User: How does an antibody hold a surface where exposed leucine and tyrosine side chains sit among charged ones, many of them positive? The target is a bacterial polymerase nucleotidyl transferase domain-containing protein.

Target sequence: MDSRADIIEQLKIFRKNLEKRIHVDRVIFFGSRVSGGPGGDSDIDLIVVSEDFAGKRFRHRPLGFYDYWTLEYPVDFLCYTTEEFDKLKDQVTIVRNAVDTGVEIS

Starting antibody Fv: VH: QVQLVQSGAEVKKPGASVKVSCRASGYTISAYNTHWVRQAPGQGLEWMGWSFARVRMTNYTQKFQGRVTLTTDTSINTAYMELSRLRPDDTAVYYCARMRVFPDPEDSFDPWGQGTLVTVSS VL: QSVLTQPPSASGSPGQSVTISCTGTSNGDVYYDYVSWYQHHPGKAPKLMIYEVSKRPSGVPDRFSGSKSGNTASLTVSGLQAEDEADYYCNSYLDEGSIVFGGGTKLTVL

This is the structural model for those sequences.
Amino acid sequence: MDSRADIIEQLKIFRKNLEKRIHVDRVIFFGSRVSGGPGGDSDIDLIVVSEDFAGKRFRHRPLGFYDYWTLEYPVDFLCYTTEEFDKLKDQVTIVRNAVDTGVEIS
Amino acid sequence: QVQLVQSGAEVKKPGASVKVSCRASGYTISAYNTHWVRQAPGQGLEWMGWSFARVRMTNYTQKFQGRVTLTTDTSINTAYMELSRLRPDDTAVYYCARMRVFPDPEDSFDPWGQGTLVTVSS
Amino acid sequence: QSVLTQPPSASGSPGQSVTISCTGTSNGDVYYDYVSWYQHHPGKAPKLMIYEVSKRPSGVPDRFSGSKSGNTASLTVSGLQAEDEADYYCNSYLDEGSIVFGGGTKLTVL
């Protein structure tokens, strides 16, 4: 229903609102909705990078993000500290693929 | 001002189902998680699950998997909780609530419904 | 049993302070940075008194305060008044935004 450009604009709103609560280093939109392979109903895939995730279990990191989610699409959040992101982007990982093929949300 | 208003008390027999409504005013119900919490007589608050209608997601405690259905009618700004195969120990007051993780400092109120008593007895 | 343990009762005289504890398991299932406290008078809806461990919603008196140390959160009610007599529940989060409540504490004002 929304164009890719419309999704990107909505994700900028999400990032801006999330920045009210945590320091956001990077947000990367990736996966099938970026690369052009999806059925129209696939989830949005997001990487979120923040030092505020330090000391938190991986599965707890996206807690509260739905409070700021205005898009009508399901989302998968992958939340990394800056150190974790820097390591993973240099290895053969989903993170490196997202950096290579994804869209930075500013 | 934000408000949640629930349907009235229900008396049910074991094996029946009940559907409790929860109508929001002052905000769009699909924009946030709607939580359902119950309190049986003499017991504490028990979280049952949430729905997030914007993306059509739900989450339930394992205890209620297979018996609870959470739905939303966005055209009338109303959430519903249906509990099936009722047992006498399902007798409780059922609440709906908005429970934001990050309340806005200027708007930190999260409404709860007034509660709906469901009595299950033969 | 809840993974959040509260004492079943607490009491104090008018003007005194009472602290109610909420202790989670040490296995990391509970997200201690986001403990909330609810006041529940019989016959009414629960009311949020504290969120994010120590923050007060608008309209909640500053005699209600919250804190944590390790896996224990605490609600302190100072300057006790008769209207503070209620049940108090802590809650927090598990995975995917699931919620767990403590067993509740009945606060009596003597």

Reply: It has to cover the nonpolar groups while leaving the charges with partners or water. At the start, heavy-chain CDR-H2 meets target Y66 and W69 through P74, while CDR-H3 lies against R21, L63, G64, D67 and Y68. The light chain also covers target L63 and forms salt bridges with R21, R57 and R59.

The structures and the effects of each replacement are computed predictions, not measurements. Numbering is sequential along each chain.

User: Any binding benefit from heavy-chain F102I + light-chain E52Y?

Reply: None, the pair is a large predicted liability. Heavy-chain F102 rests against target R21, G64 and Y68, and light-chain E52 pairs with R21. The variant has no reliable pose. Disturbing two partners of that arginine may be costly, but neither replacement can be blamed alone.

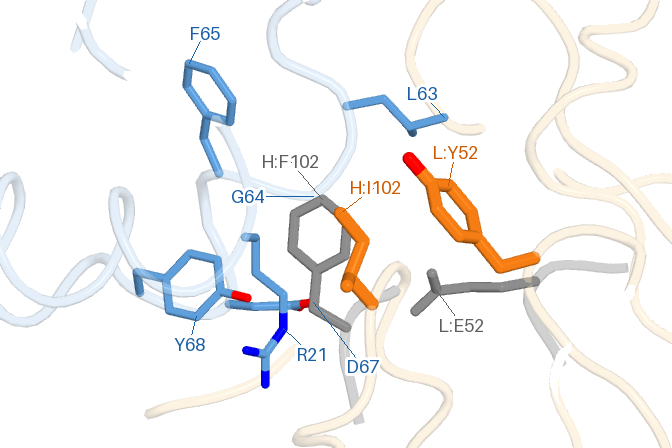
Heavy-chain F102I + light-chain E52Y near target R21, D67 and Y68, with old side chains gray, new ones orange and target residues blue. Here and below, any dashes link polar atoms that lie close in one sampled model; only those that persist from model to model count as bonds in the text.

User: Would heavy-chain M57K+F102M strengthen the grip?

Reply: Yes, predicted binding strengthens, making this the best design so far. Heavy-chain K57 only grazes target Y66, where methionine packed. M102 keeps phenylalanine's contacts and adds backbone hydrogen bonds to target R21 and Y68, while heavy-chain Y32 gains contact with D67. A flexible side chain may let CDR-H3 settle better, though the two replacements are not separated.

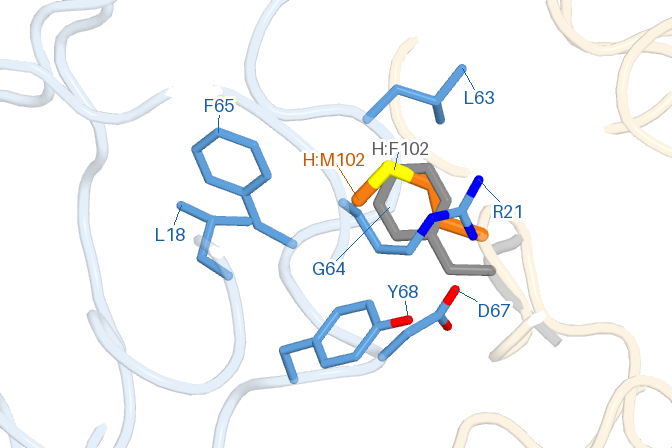
Heavy-chain F102M beside target R21, G64, D67 and Y68.

User: Suppose light-chain Y34W is added. What happens to binding?

Reply: Predicted binding stays put, so Y34 remains. Either ring lies against target L63. Heavy-chain M102 gains contact with target F65, without evident benefit.

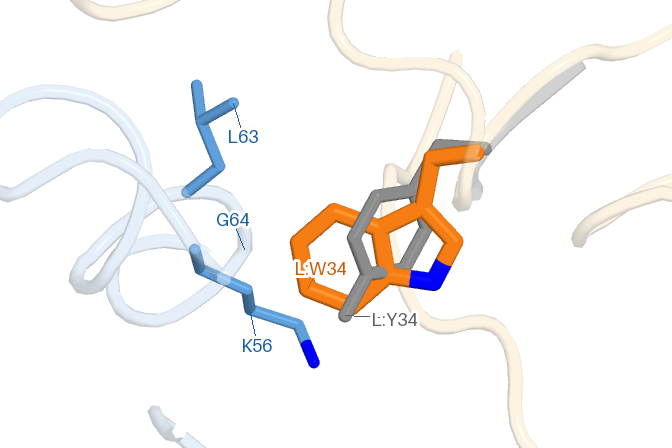
Light-chain Y34W with target K56, L63 and G64.

User: Any benefit from heavy-chain P103E + light-chain Y93I?

Reply: None, predicted binding is far worse. Heavy-chain P103 makes a backbone hydrogen bond to target R21, and light-chain Y93 covers L63. The variant cannot be placed with confidence. Losing proline's rigidity, tyrosine's broad face or both could explain this.

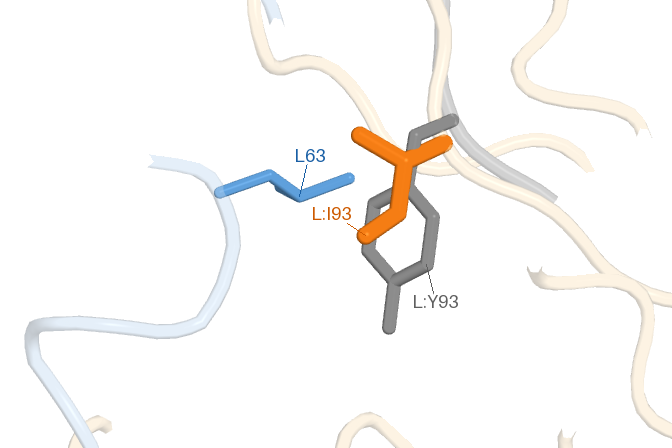
Light-chain Y93I near target L63, with the variant laid onto the earlier design's pose.

User: Would light-chain G97D tighten the hold?

Reply: No, modelled binding stays roughly where it was, and G97 is kept. Glycine scarcely reaches target L63, whereas aspartate packs against it and hydrogen-bonds to the G64 backbone. Heavy-chain Y32 loses its contact with target D67, perhaps offsetting the gain.

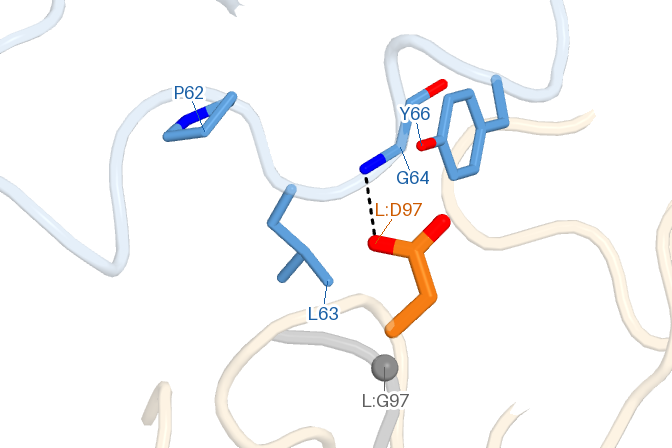
Light-chain G97D beside target L63 and G64.

User: What happens with heavy-chain P103R + light-chain Y31M?

Reply: Predicted binding decreases sharply. Beforehand, heavy-chain P103 bonds to target R21, while light-chain Y31 hydrogen-bonds to K56 and rests against K56, H60 and L63. Afterwards there is no dependable pose. Both steps replacing P103 fare badly, with opposite charges, suggesting that proline supports the loop's shape, although each includes a second replacement.

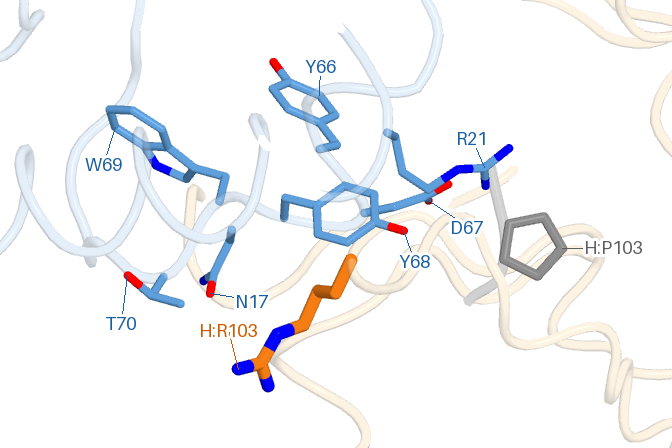
Heavy-chain P103R near target R21, D67 and Y68, with the variant overlaid on the earlier design's pose.

User: Is anything gained from heavy-chain V101L?

Reply: No, it is a predicted liability, so V101 stays. Both residues touch target L63 and G64 and make a backbone hydrogen bond to D67. The contacts do not explain the loss.

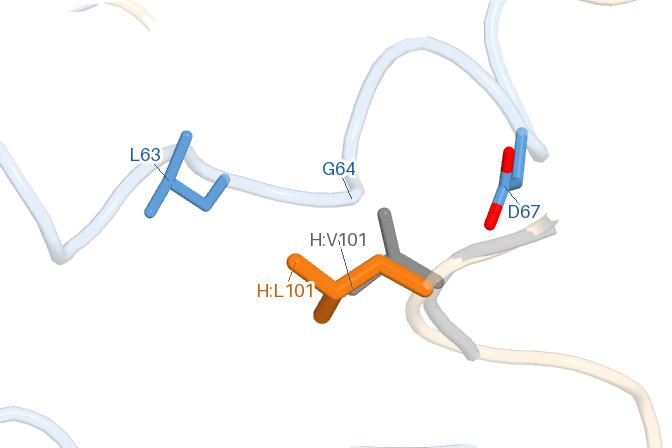
Heavy-chain V101L with target L63, G64 and D67.

User: Would light-chain Y31D strengthen binding?

Reply: Yes, the predicted grip strengthens, and this becomes the best design so far. Aspartate still contacts target H60 and L63, but trades tyrosine's hydrogen bond to K56 for a salt bridge. Light-chain D33 also pairs with K56, and light-chain D29 gains a backbone hydrogen bond to H60. A compact acid seems to suit this basic patch.

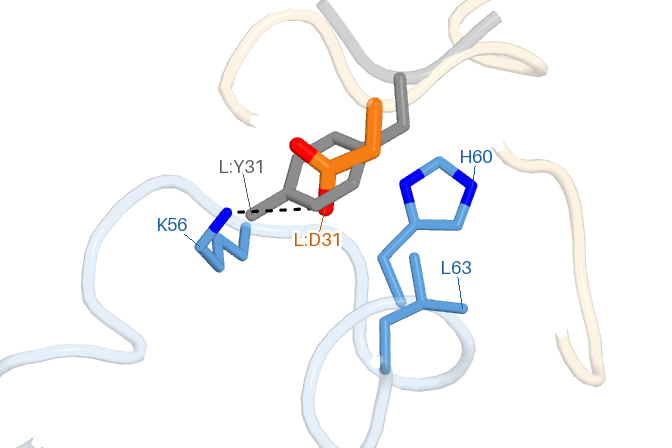
Light-chain Y31D with target K56, H60 and L63.

User: If heavy-chain F52V + light-chain G28Y go in, how does binding respond?

Reply: It is predicted to decrease, and neither is kept. Heavy-chain F52 spans target Y66 and W69, while valine reaches only Y66. Light-chain G28 makes a backbone hydrogen bond to target R57, while tyrosine finds no lasting contact. Either loss could matter.

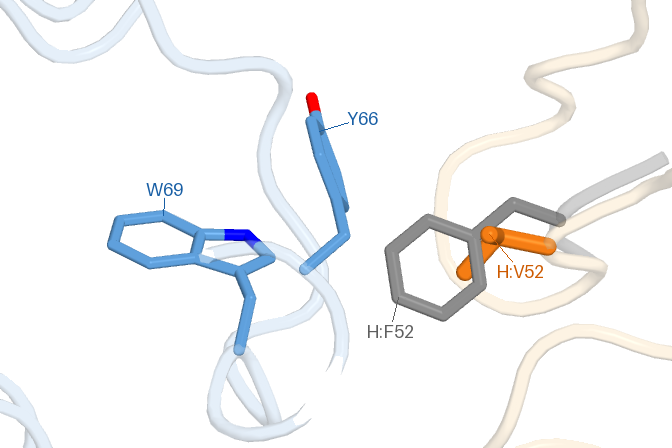
Heavy-chain F52V beside target Y66 and W69.

User: Any binding benefit from heavy-chain V55M+M102D?

Reply: None, this step is a severe predicted liability. Heavy-chain V55 sits against target Y73 and P74, and M102 against R21, G64 and Y68. No trustworthy pose emerges for the variant. Burying a short, charged aspartate may be costly even near an arginine, but V55M could also contribute.

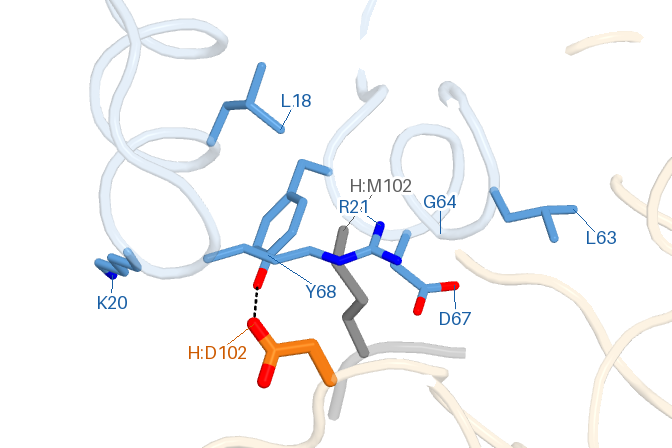
Heavy-chain M102D among target R21, G64, D67 and Y68.

User: Would heavy-chain N33I+V55I improve the grip?

Reply: Yes, modelled binding strengthens, and both join the best design so far. Heavy-chain I33 packs against target Y66, which asparagine only brushed. I55 keeps valine's contacts with target Y73 and P74 and also reaches Y66. Fuller nonpolar cover of that ring is a plausible reason, though neither replacement is tested alone.

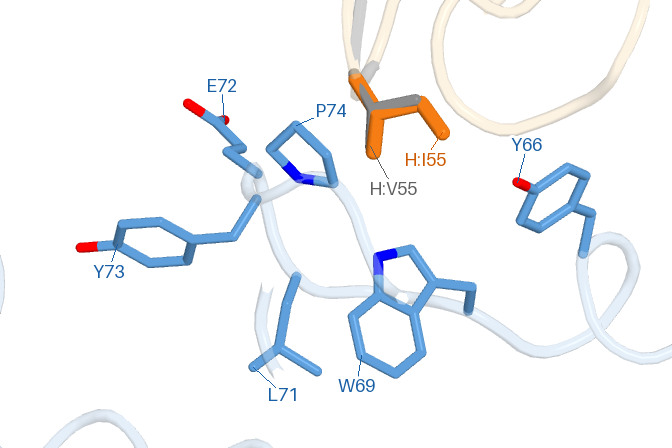
Heavy-chain V55I with target Y66, Y73 and P74.

User: What does introducing light-chain V30E do?

Reply: Expected binding stays put, and V30 remains. Both side chains only skim target H60, and the added charge finds no salt bridge.

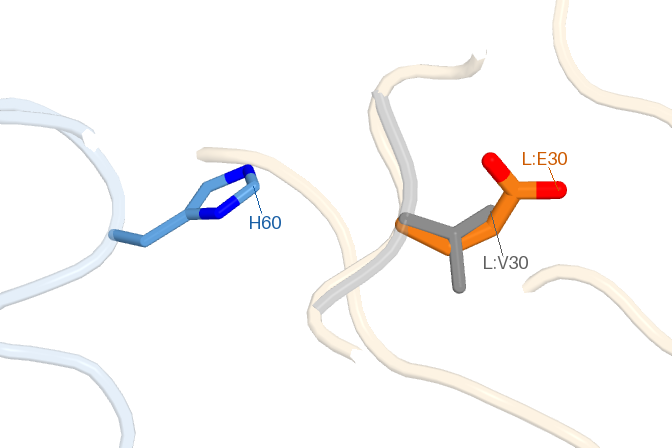
Light-chain V30E near target H60.

User: Any advantage in heavy-chain M102W + light-chain D95F?

Reply: No predicted benefit, no harm, and neither is carried forward. Heavy-chain W102 adds contact with target L18 and F65 but loses the backbone hydrogen bond to Y68, and heavy-chain P105 leaves R21. Light-chain F95 lies against target R57, R59 and H60, giving up aspartate's salt bridge to R59 and hydrogen bond to H60. Added packing may balance the lost polar bonds.

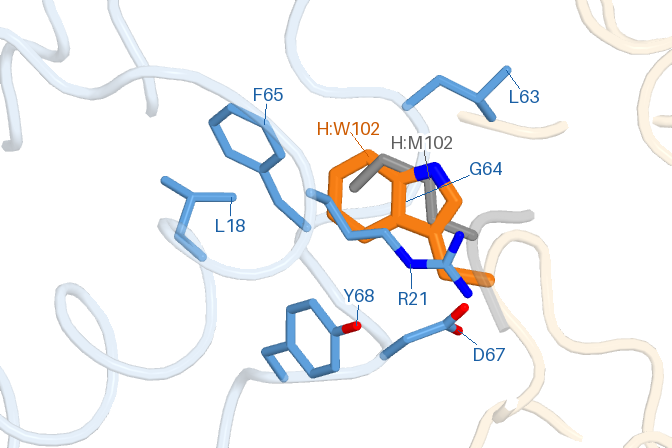
Heavy-chain M102W among target L18, R21, F65 and Y68.

User: Would heavy-chain R54M + light-chain N27E strengthen the hold?

Reply: No, computed binding stays about level, so both are left out. Heavy-chain M54 lies along target W69 through E72 without arginine's hydrogen bond to the W69 backbone. Light-chain E27 loses asparagine's faint contact with target R57. Light-chain G28 and D95 also lose hydrogen bonds, perhaps offset by new packing of heavy-chain M102 on target F65 and light-chain D29 on R57.

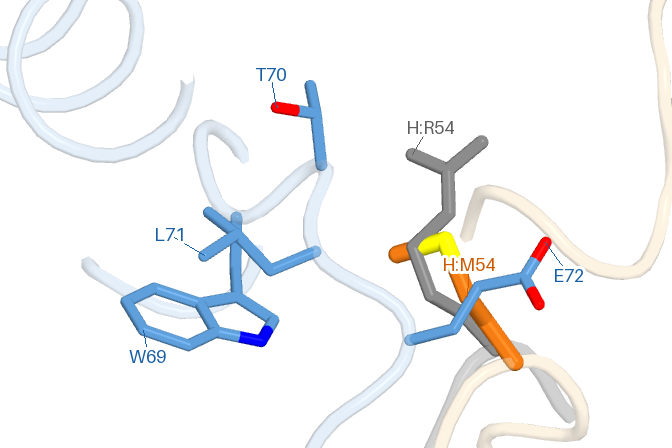
Heavy-chain R54M alongside target W69, T70, L71 and E72.

User: Suppose light-chain G28S is introduced. What happens?

Reply: Predicted binding holds steady, and G28 stays. Serine merely brushes target R57, losing glycine's backbone hydrogen bond, and light-chain D95 loses its bond to target H60. Those two bonds appear dispensable here.

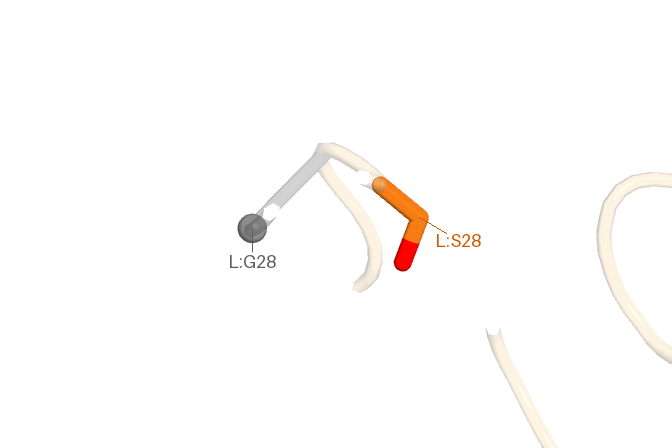
Light-chain G28S, with the old binder laid onto the new pose and no target residue close enough to draw.

User: Which design is best overall, and what does this target want?

Reply: The best carries heavy-chain N33I+V55I+M57K+F102M and light-chain Y31D. It is predicted to bind far better than the start, with a confidently modelled interface.

Final sequence: VH: QVQLVQSGAEVKKPGASVKVSCRASGYTISAYITHWVRQAPGQGLEWMGWSFARIRKTNYTQKFQGRVTLTTDTSINTAYMELSRLRPDDTAVYYCARMRVMPDPEDSFDPWGQGTLVTVSS VL: QSVLTQPPSASGSPGQSVTISCTGTSNGDVDYDYVSWYQHHPGKAPKLMIYEVSKRPSGVPDRFSGSKSGNTASLTVSGLQAEDEADYYCNSYLDEGSIVFGGGTKLTVL

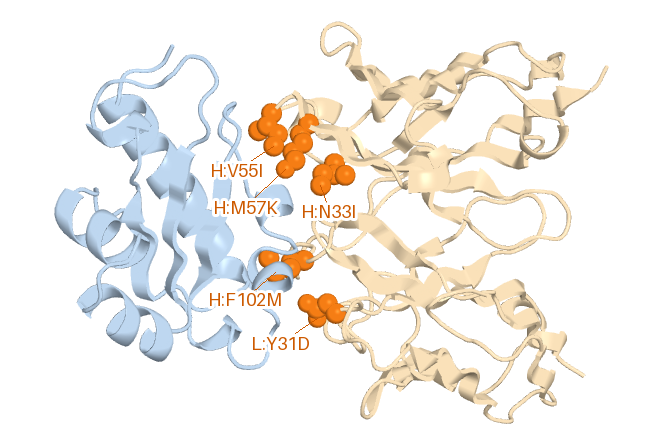
The final complex, with the target pale blue, the binder pale orange and side chains that differ from the start as orange spheres.

The predictions favor nonpolar cover for target Y66, supplied by heavy-chain I33, W50, F52 and I55, with K57 adding a hydrogen bond. In CDR-H3, they favor valine at 101, methionine at 102 and proline at 103, a stretch making backbone hydrogen bonds to target R21, D67 and Y68. Aromatic residues also appear tolerated at 102.

On the light chain, they favor aromatic rings at 34 and 93 against target L63, and acids that reach a positive partner: D31 and D33 for target K56, E52 for R21 and, less decisively, D95 for R59. Extra acids at light-chain 30 or 97 bring no predicted gain.

They argue against leucine at heavy-chain 101. With less certainty, because these replacements come in pairs, they also discourage shrinking heavy-chain F52, placing isoleucine or aspartate at 102, replacing P103, or giving up light-chain E52 or Y93.